# Designing a minibinder for a Coxiella outer membrane protein

This site on a Coxiella outer membrane protein mixes aromatic and aliphatic side chains with charged ones. A binder must cover oily surface without stranding polar groups away from water. The starting minibinder approaches it with 65 residues, arranged as two helices with loops.

Target: MNPLYRQKILISALAILTLSFTACARKPAPPPPPFSVLRVTTPLTHARQKALAATLQSRGVQMIQQGSRLQLILPVNRFFLPQTTTVKEKHIETLRLIALYLHNYKRTHIVHYPIKVYAFSGTVHSRRYRDYESNQYAQVIGSFLWNHGFSPAQLSVVGFGAKHPIASYRTPEGNAFNRRVMIQVN

Starting binder: DDDFGDDFSDDDEEEFREADRFMRKVFRKYTENNPEAPGGDDGELDDKSYKALDQLMQDYLQELA

A model of the two together, with the target as the first chain:
């Protein structure tokens, strides 16, 4: 694999910021605000956390909670541009709201670290590519959380390839349903 | 009956099981409700498909409450 190609992939998040300096003919997306803007000093009330959960669900986050165990599932087809590891622009705010939800969760629950950011692929490609793809999805989401108030020590970021299917790989819709990122607390 | 390949490793794989079983149930019900075109036009899950899946999830979660 060409080192220049890997460097291009690794710098894509930084290139968003530098593209806003260079592209006069392009309409660059505004950079996301720093997490400090999202980290408002007042803890959310129970009603606000419930409203935030409803907002996340309406934005396509699948949410399961059993006691202190929280699972947020982000379907790849909903959150990423097709055939890329780029989060859809409309979901950058959704990811900020997820980070806010998780920080508020820490204030009302005992959290046993690390928080798991696990991703899964389908079976359309080779095993090597499936491992690569799932690791990239997990890393993109994990890096977003890292940049929004979580340290690397608080996160476990893992791609599982096509392991742990939740639907049949024999159908396109089953393959699509298997492609997901799960954020699990506890 | 499920042939999705639940490989056990220690604690991490057991942590997946409840959520995975629940999501498998949701998807199976979705395909039963949509036997002719479960994935939409291109065979992938479109926005309408995910909305139906989300509703099934909420219906099942309410039954557990």
């Amino acid at each position: 694999m060409n080192p220049l190609y890997r460097q291009k992939i690794l710098i894509s998040a930084l290139a968003i910021l530098t593209l806003s300096f260079t592209a006069c003919a392009r309409k660059p997306a505004p950079p996301p605000p720093p997490f400090s803007v999202l980290r408002v000093t007042t803890p959310l009330t129970h009603a606000r956390q419930k409203a935030l959960a409803a907002t996340l669900q309406s934005r396509g986050v699948q949410m399961i909670q059993q006691g202190s165990r929280l699972q947020l599932i982000l379907p790849v087809n909903r959150f990423f541009l097709p055939q890329t590891t780029t989060v859809k622009e409309k979901h950058i705010e959704t990811l900020r709201l997820i980070a806010l939800y998780l920080h508020n969760y820490k204030r009302t629950h005992i959290v046993h670290y690390p928080i798991k950011v696990y991703a899964f692929s389908g079976t359309v490609h080779s095993r090597r590519y499936r491992d690569y793809e799932s690791n990239q999805y997990a890393q993109v989401i994990g890096s977003f959380l890292w940049n929004h108030g979580f340290s690397p020590a608080q996160l476990s970021v893992v791609g599982f390839g096509a392991k742990h299917p939740i639907a049949s790989y024999r159908t396109p819709e089953g393959n699509a349903f298997n492609r997901r990122v799960m954020i699990q607390v506890n | 009956d499920d042939d999705f390949g639940d490989d056990f490793s220690d604690d991490d794989e057991e942590e997946f099981r409840e959520a995975d079983r629940f999501m498998r149930k949701v998807f199976r019900k979705y395909t039963e409700n949509n036997p002719e075109a479960p994935g939409g036009d291109d065979g992938e899950l479109d926005d309408k498909s995910y909305k139906a899946l989300d509703q099934l999830m909420q219906d099942y979660l309410q039954e557990l409450a």

Every structure and effect here is predicted, and none is measured. All substitutions are in the binder, and each design is compared with the reference, the best design so far.

## The first helix and its flanks

Problem: What do Phe4Ile, Met23Arg and Tyr50Ile do to the starting binder?

Solution: Predicted affinity decreases sharply, and no reliable pose emerges. Met23 had nestled among target Ile64, Ile73, Ile166 and Phe177, probably a poor home for arginine's charge. Tyr50 had rested on target Pro75, Asn77 and Arg78, so losing its ring may also matter.

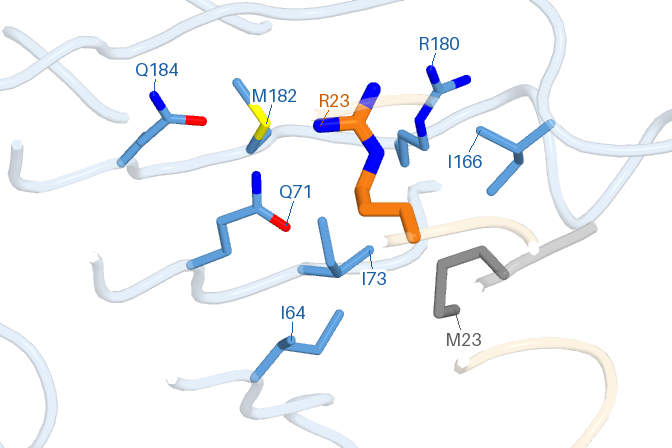
Met23Arg near target Ile64, Ile73 and Ile166, with the old side chain gray, the new one orange and target residues blue. Only one of the repeated predictions is pictured each time, with dashes for its possible hydrogen bonds; some don't hold up in repeat predictions, and the text doesn't count them.

Problem: How do Met23Phe, Arg24Met, Pro38Asn and Gly39Tyr fare?

Solution: The design is a much poorer predicted binder, with no dependable placement. Methionine cannot reproduce Arg24's hydrogen bond to the backbone of target Pro165, and phenylalanine may crowd position 23, but neither can be singled out.

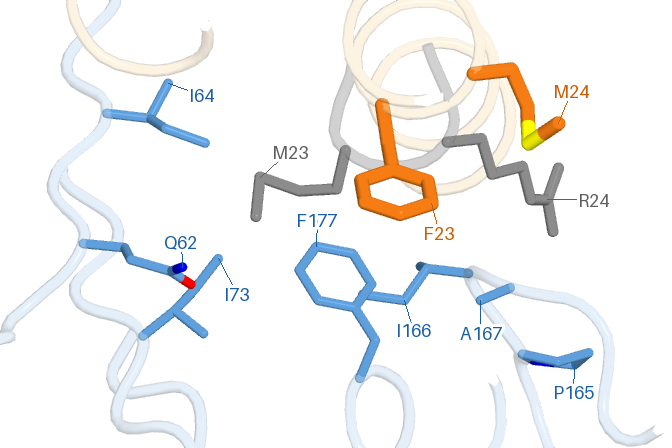
Met23Phe and Arg24Met, laid onto the reference pose near target Ile73, Pro165 and Ile166.

Problem: What follows from Phe16Asp, Asp20Glu, Phe22Trp and Gly39Asp?

Solution: Computed binding goes down steeply, leaving the pose uncertain. Phe16 had lain against target Tyr118, Phe120, Phe160, His164 and Met182, a largely aromatic patch that a small carboxylate probably cannot cover.

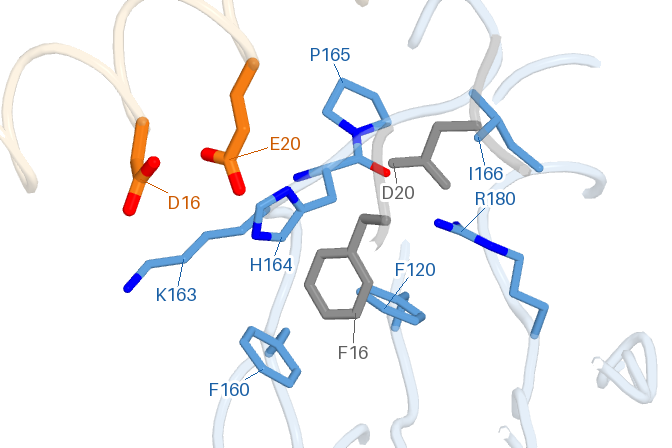
Phe16Asp and Asp20Glu, overlaid on the reference pose near target Phe120, Phe160 and Arg180.

Problem: What is the effect of Glu15Asp, Phe27Tyr and Pro38Ala?

Solution: The set is computed to be strongly unfavorable, and the complex cannot be modelled reliably. Phe27 had fitted against target Ala167, Glu173, Gly174 and Phe177, where an added hydroxyl may lack room or a partner.

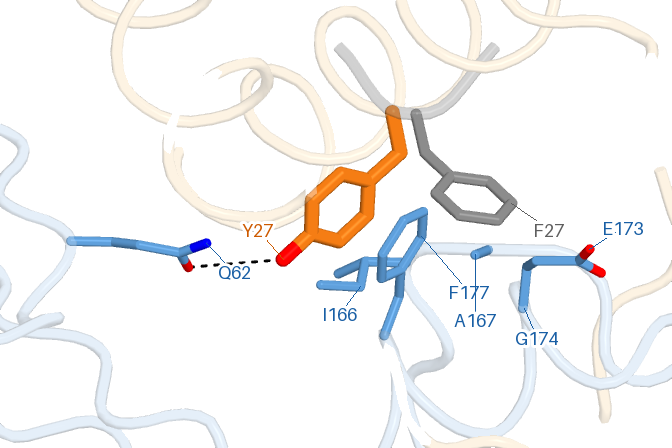
Phe27Tyr beside target Ala167, Gly174 and Phe177.

Problem: How does the binder respond to Asp3Leu, Phe4Ala, Phe22Gly and Met23Leu?

Solution: They are predicted to weaken binding greatly. Leu23 keeps the target isoleucines but misses target Phe177. Gly22 gives up target Ile64, although binder Leu61 now reaches it, and glycine may also loosen the helix.

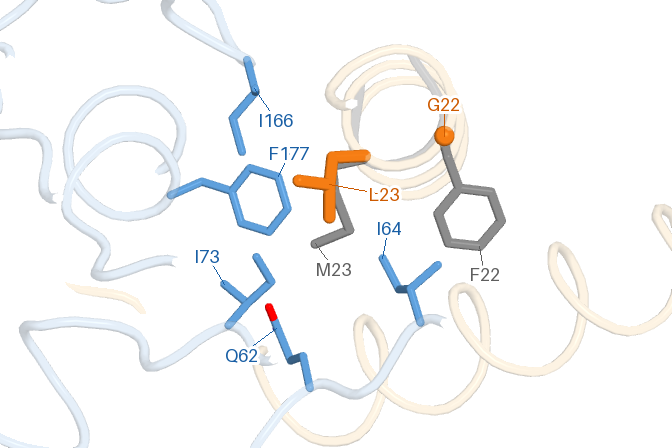
Met23Leu and Phe22Gly near target Ile64, Ile73 and Phe177.

Problem: What happens with Asp20Phe, Pro38Ile and Glu44Gly?

Solution: Predicted affinity increases, and this design becomes the reference. Position 20 trades a salt bridge with target Arg180 for wider packing, adding target Phe120, His164 and Met182 to Ile166. In the loop, Ile38 adds target Thr171, while Gly44 forfeits a hydrogen bond to target Asn77. Burying more nonpolar surface plausibly outweighs the polar losses, though no substitution is tested alone.

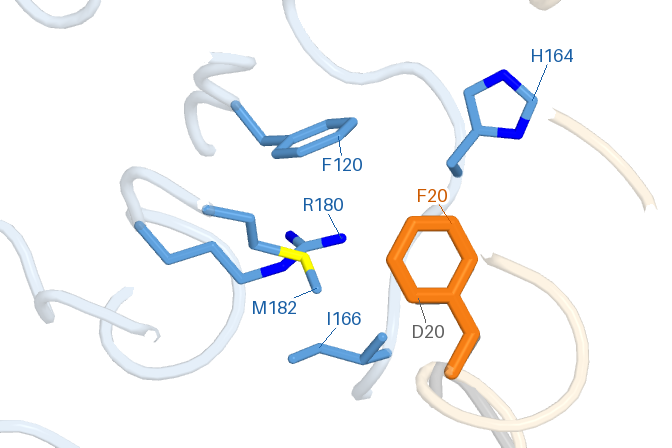
Asp20Phe among target Phe120, His164, Ile166, Arg180 and Met182.

Problem: Where do Glu14Pro, Met23Gln and Arg24His take this reference?

Solution: Computed binding goes down. Gln23 retains target Ile73 and Ile166 but loses Phe177, and His24 bonds to the target backbone at Ile166 instead of Pro165. Pro14 makes no lasting contact but may distort the helix, since neighboring Glu15 loses hydrogen bonds to target Gln184 and Asn186.

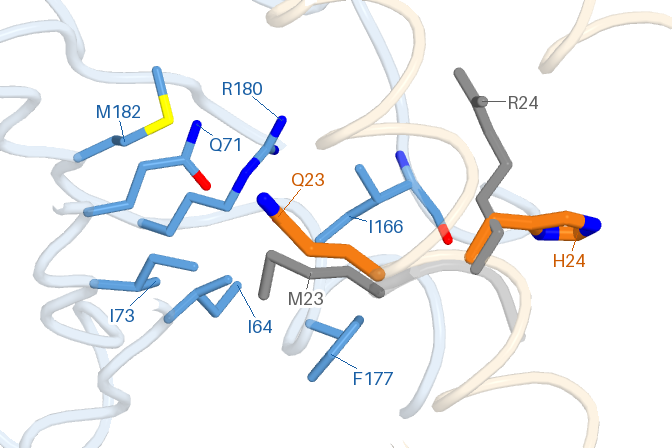
Met23Gln and Arg24His near target Ile73, Ile166 and Phe177.

## Polar contacts around the core

Problem: What comes of Arg24His, Lys48Glu and Asp54Asn?

Solution: Predicted affinity decreases greatly, with no trustworthy pose. Asp54, on the second helix, had formed a hydrogen bond with target Gln62 and a salt bridge with target Arg78. Neutral asparagine cannot keep that charge pairing, which is one plausible cause.

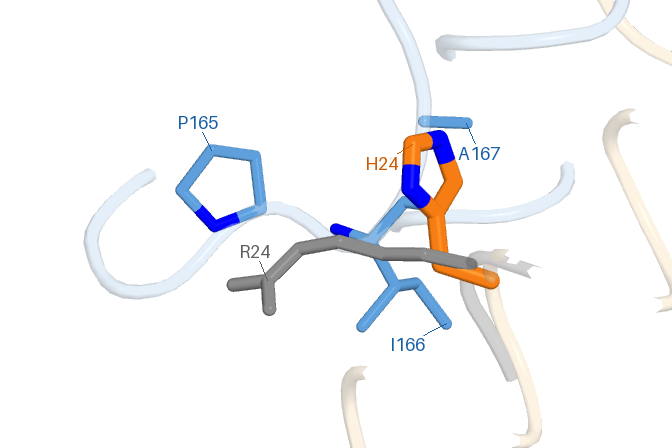
Arg24His, placed on the reference pose beside target Pro165, Ile166 and Ala167.

Problem: How do Asp2Glu, Asp3Arg and Glu13Asp compare with the reference?

Solution: Computed binding is essentially unchanged, so the reference stays. Asp13 gains a salt bridge with target Lys116 and a hydrogen bond to target Gln184, while binder Glu15 switches its salt bridge from target Lys116 to Arg69. These exchanges seem to cancel.

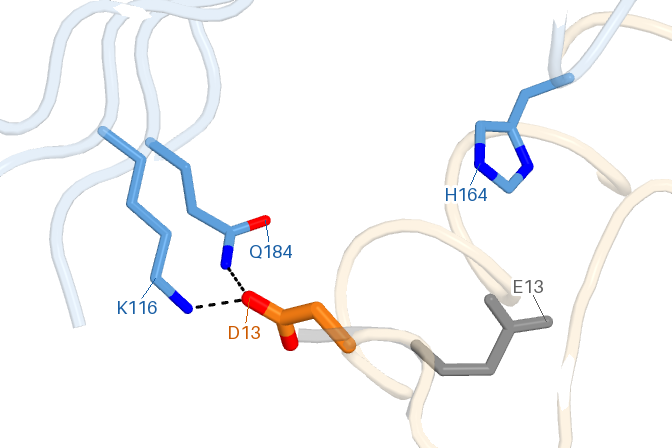
Glu13Asp near target Lys116, His164 and Gln184.

Problem: What do Glu15Gln, Met23Phe and Ile38Phe bring?

Solution: They make a far poorer predicted binder. Gln15 loses the salt bridge to target Lys116. Phe23 touches more of the target, including Gln62, while binder Asp54 loses its hydrogen bond to that residue. Crowding is possible, but the contacts do not explain so large a drop.

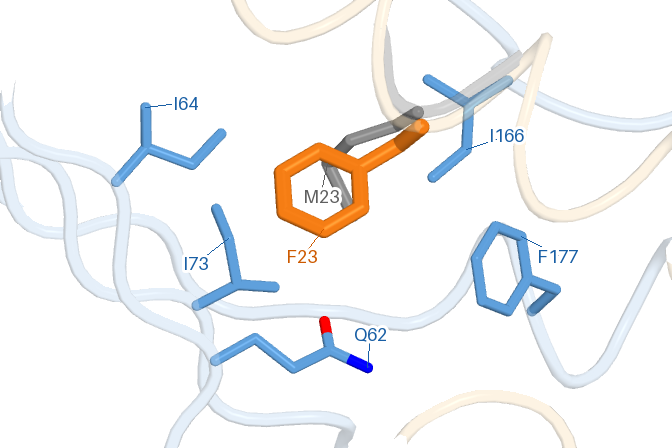
Met23Phe among target Gln62, Ile64, Ile73, Ile166 and Phe177.

Problem: What results from Glu15Ala, Phe22Leu, Met23Gln and Arg24His?

Solution: Computed binding goes up, and all four carry forward into the reference. Ala15 sheds glutamate's side-chain bonds but lies against target Arg69, with a backbone hydrogen bond to target Gln71. Leu22 keeps target Ile64, and binder Asp7 gains target Phe160 and His164. Gln23 and His24 also appear in the poorer Glu14Pro design, so the difference lies with Ala15, Leu22 or the absence of proline.

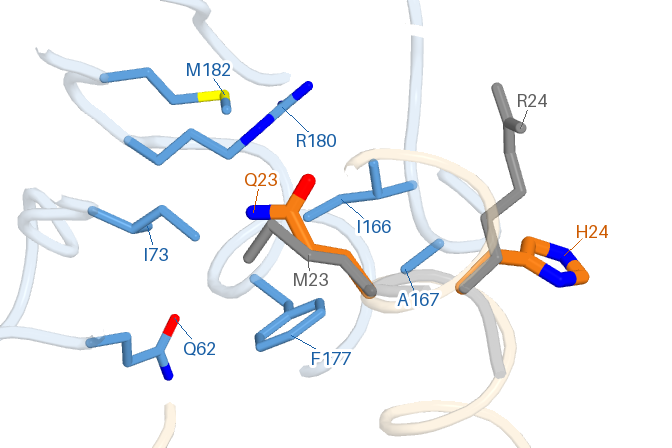
Met23Gln and Arg24His beside target Ile73, Ile166 and Ala167.

## The second helix and the loops

Problem: What happens with Ser9Asp, Ser49Asp and Lys51Asp?

Solution: The trio is computed to be unfavorable. None of these positions held the target firmly, yet the pose shifts and binder Asp7 loses its salt bridge to target Lys163. Extra negative charge on an already acidic binder may act indirectly.

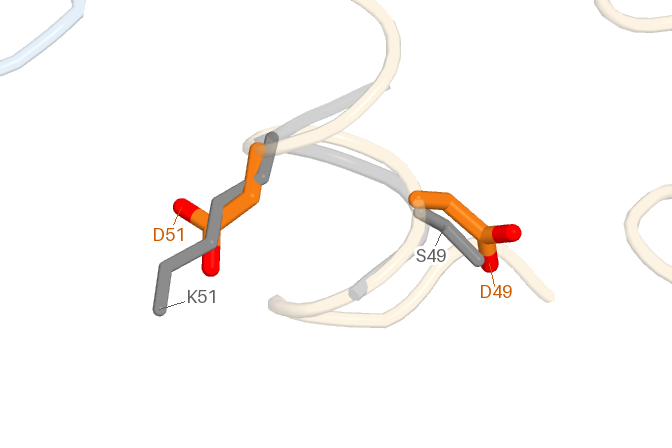
Lys51Asp and Ser49Asp, with the old binder laid onto the new pose and no target residue close enough to draw.

Problem: How do Asp1Arg, Phe8Tyr and Tyr50Val fare?

Solution: They are predicted to weaken binding severely, and no credible pose remains. Phe8 had touched target Tyr118, Phe160 and His164, where a hydroxyl might intrude. Valine probably cannot span Tyr50's patch around target Pro75, echoing the design containing Tyr50Ile.

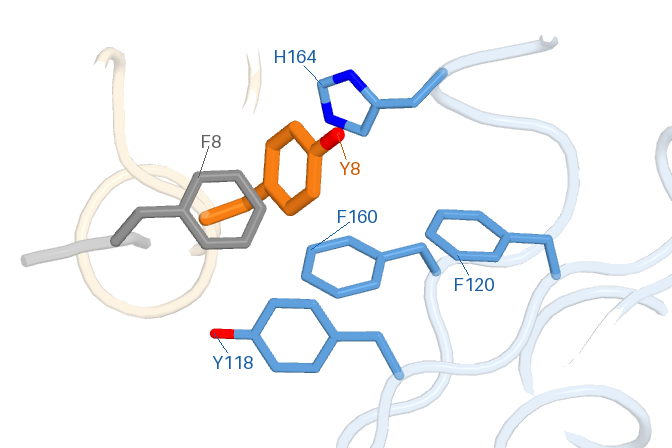
Phe8Tyr near target Tyr118, Phe120, Phe160 and His164.

Problem: What is the effect of Phe27Tyr, Gly40His, Leu53Met and Met57Glu?

Solution: Predicted affinity decreases steeply. In a shifted pose, Tyr27 loses target Ala167 and Gly174, Met53 leaves target Phe177, and Glu57 leaves target Gln62. Thinner packing from both helices is a likely reason, and a new salt bridge from binder Asp47 to target Lys90 does not compensate.

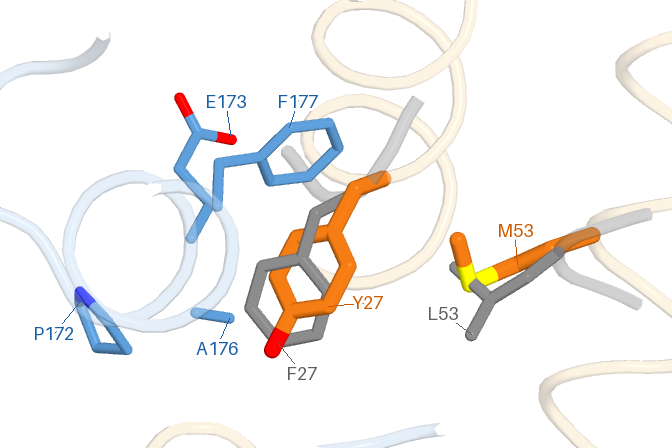
Phe27Tyr and Leu53Met near target Glu173 and Phe177, with the old binder superposed on the new pose.

## The aromatic contacts and their neighbors

Problem: What follows from Glu18Arg, Gln23Leu, Phe27Tyr and Ile38Leu?

Solution: This is a much poorer predicted binder, whose position on the target is uncertain. Tyrosine at 27 again accompanies a large loss, suggesting that the surface around target Gly174 suits a plain ring. Leucine at 23 also features in an earlier large loss, so the blame may be shared.

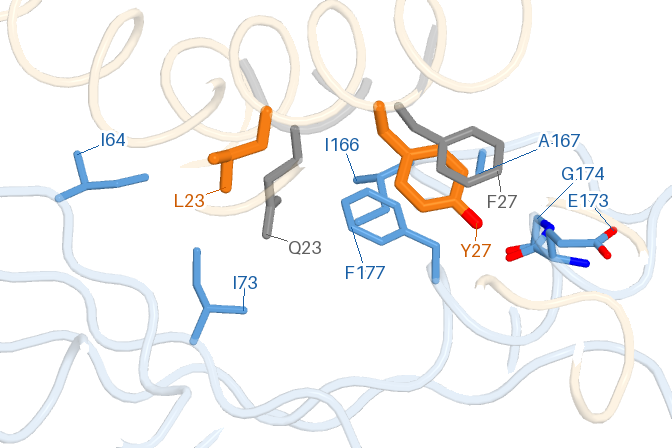
Phe27Tyr and Gln23Leu, laid onto the reference pose near target Ile166, Gly174 and Phe177.

Problem: Where do Ala15Val, Ile38Glu, Leu45Met and Leu53Val lead?

Solution: Computed binding goes down. Val15 loses the backbone hydrogen bond to target Gln71. Glu38 leaves target Thr171 and Glu173, perhaps repelled by the latter's like charge. Met45 and Val53 keep their predecessors' partners, including target Phe177.

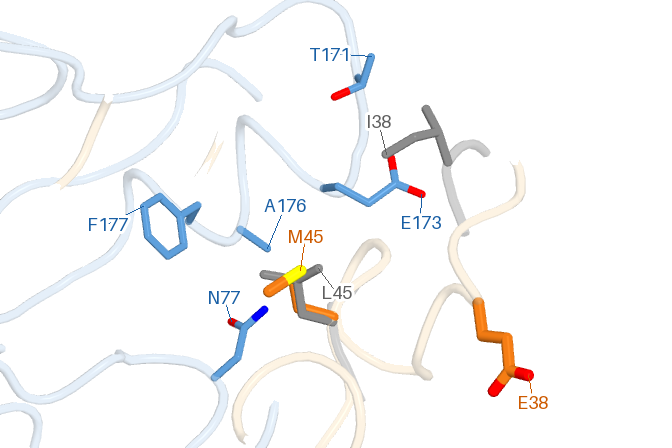
Leu45Met and Ile38Glu near target Thr171, Glu173, Ala176 and Phe177.

Problem: What do Phe16Leu, Glu18Lys and Phe20Met do?

Solution: They are predicted to weaken binding. Leu16 still meets target Tyr118, Met182 and Gln184, but Met20 loses target Phe120 and Met182. A flexible chain seems to cover this patch less fully than a flat ring.

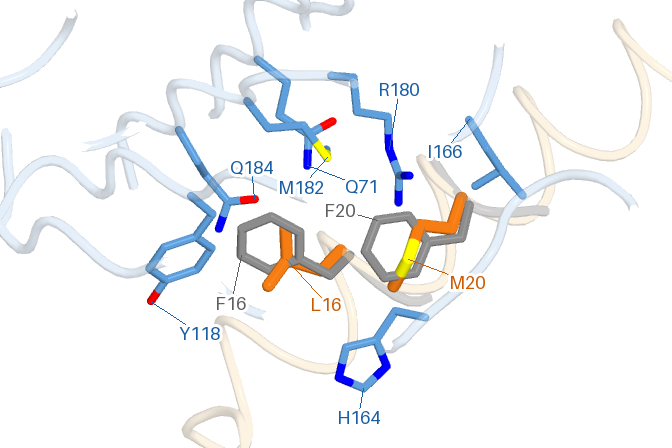
Phe20Met and Phe16Leu near target Tyr118, His164, Ile166 and Met182.

Problem: How does the binder respond to Gly5Asp, Ala15Glu, Phe16Glu and Ile38Leu?

Solution: The combination is computed to be highly unfavorable, and the binder adopts a different pose. Glu15 has no stable partner, and Glu16 only grazes target Asn77 and Arg78. As with Phe16Asp, a charge probably suits the patch around target Tyr118 and Met182 poorly.

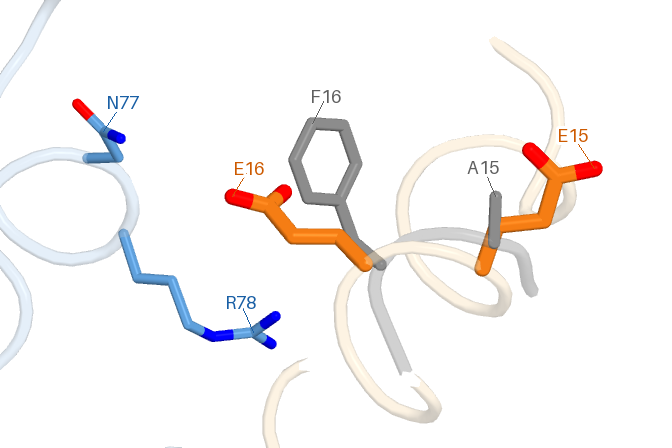
Phe16Glu and Ala15Glu with target Asn77 and Arg78, the old binder laid onto the new pose.

## The whole interface

The best predicted binder overall combines Asp20Phe, Pro38Ile and Glu44Gly with Glu15Ala, Phe22Leu, Met23Gln and Arg24His.

Final binder: DDDFGDDFSDDDEEAFREAFRLQHKVFRKYTENNPEAIGGDDGGLDDKSYKALDQLMQDYLQELA

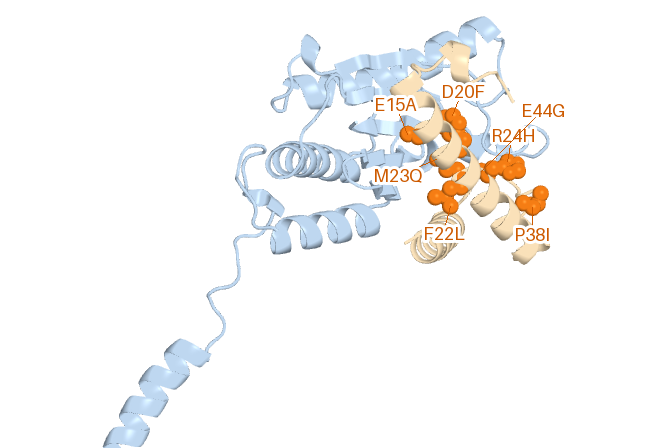
The final complex, with the target pale blue, the binder pale orange and side chains that differ from the start as orange spheres.

Because substitutions come in groups, preferences at single positions are inferences. The predictions favor an aromatic stripe along the binder's first helix: Phe16 on target Tyr118 and Met182, Phe20 on target Phe120 and Ile166, and Phe27 on target Gly174 and Phe177. Beside it, they accept a small Ala15, an aliphatic Leu22 and a slender methionine or glutamine at 23.

Elsewhere they favor nonpolar Ile38 and Leu45 beside target Glu173, Leu53 on target Phe177, and both the Tyr50 ring and the Asp54 charge at target Arg78. Binder Asp7 and Phe8 cover target Phe160 and His164.

They disfavor designs with acids at binder positions 16 or 38, tyrosine at 27, arginine, phenylalanine or leucine at 23, branched aliphatic residues at 50, or proline within the first helix.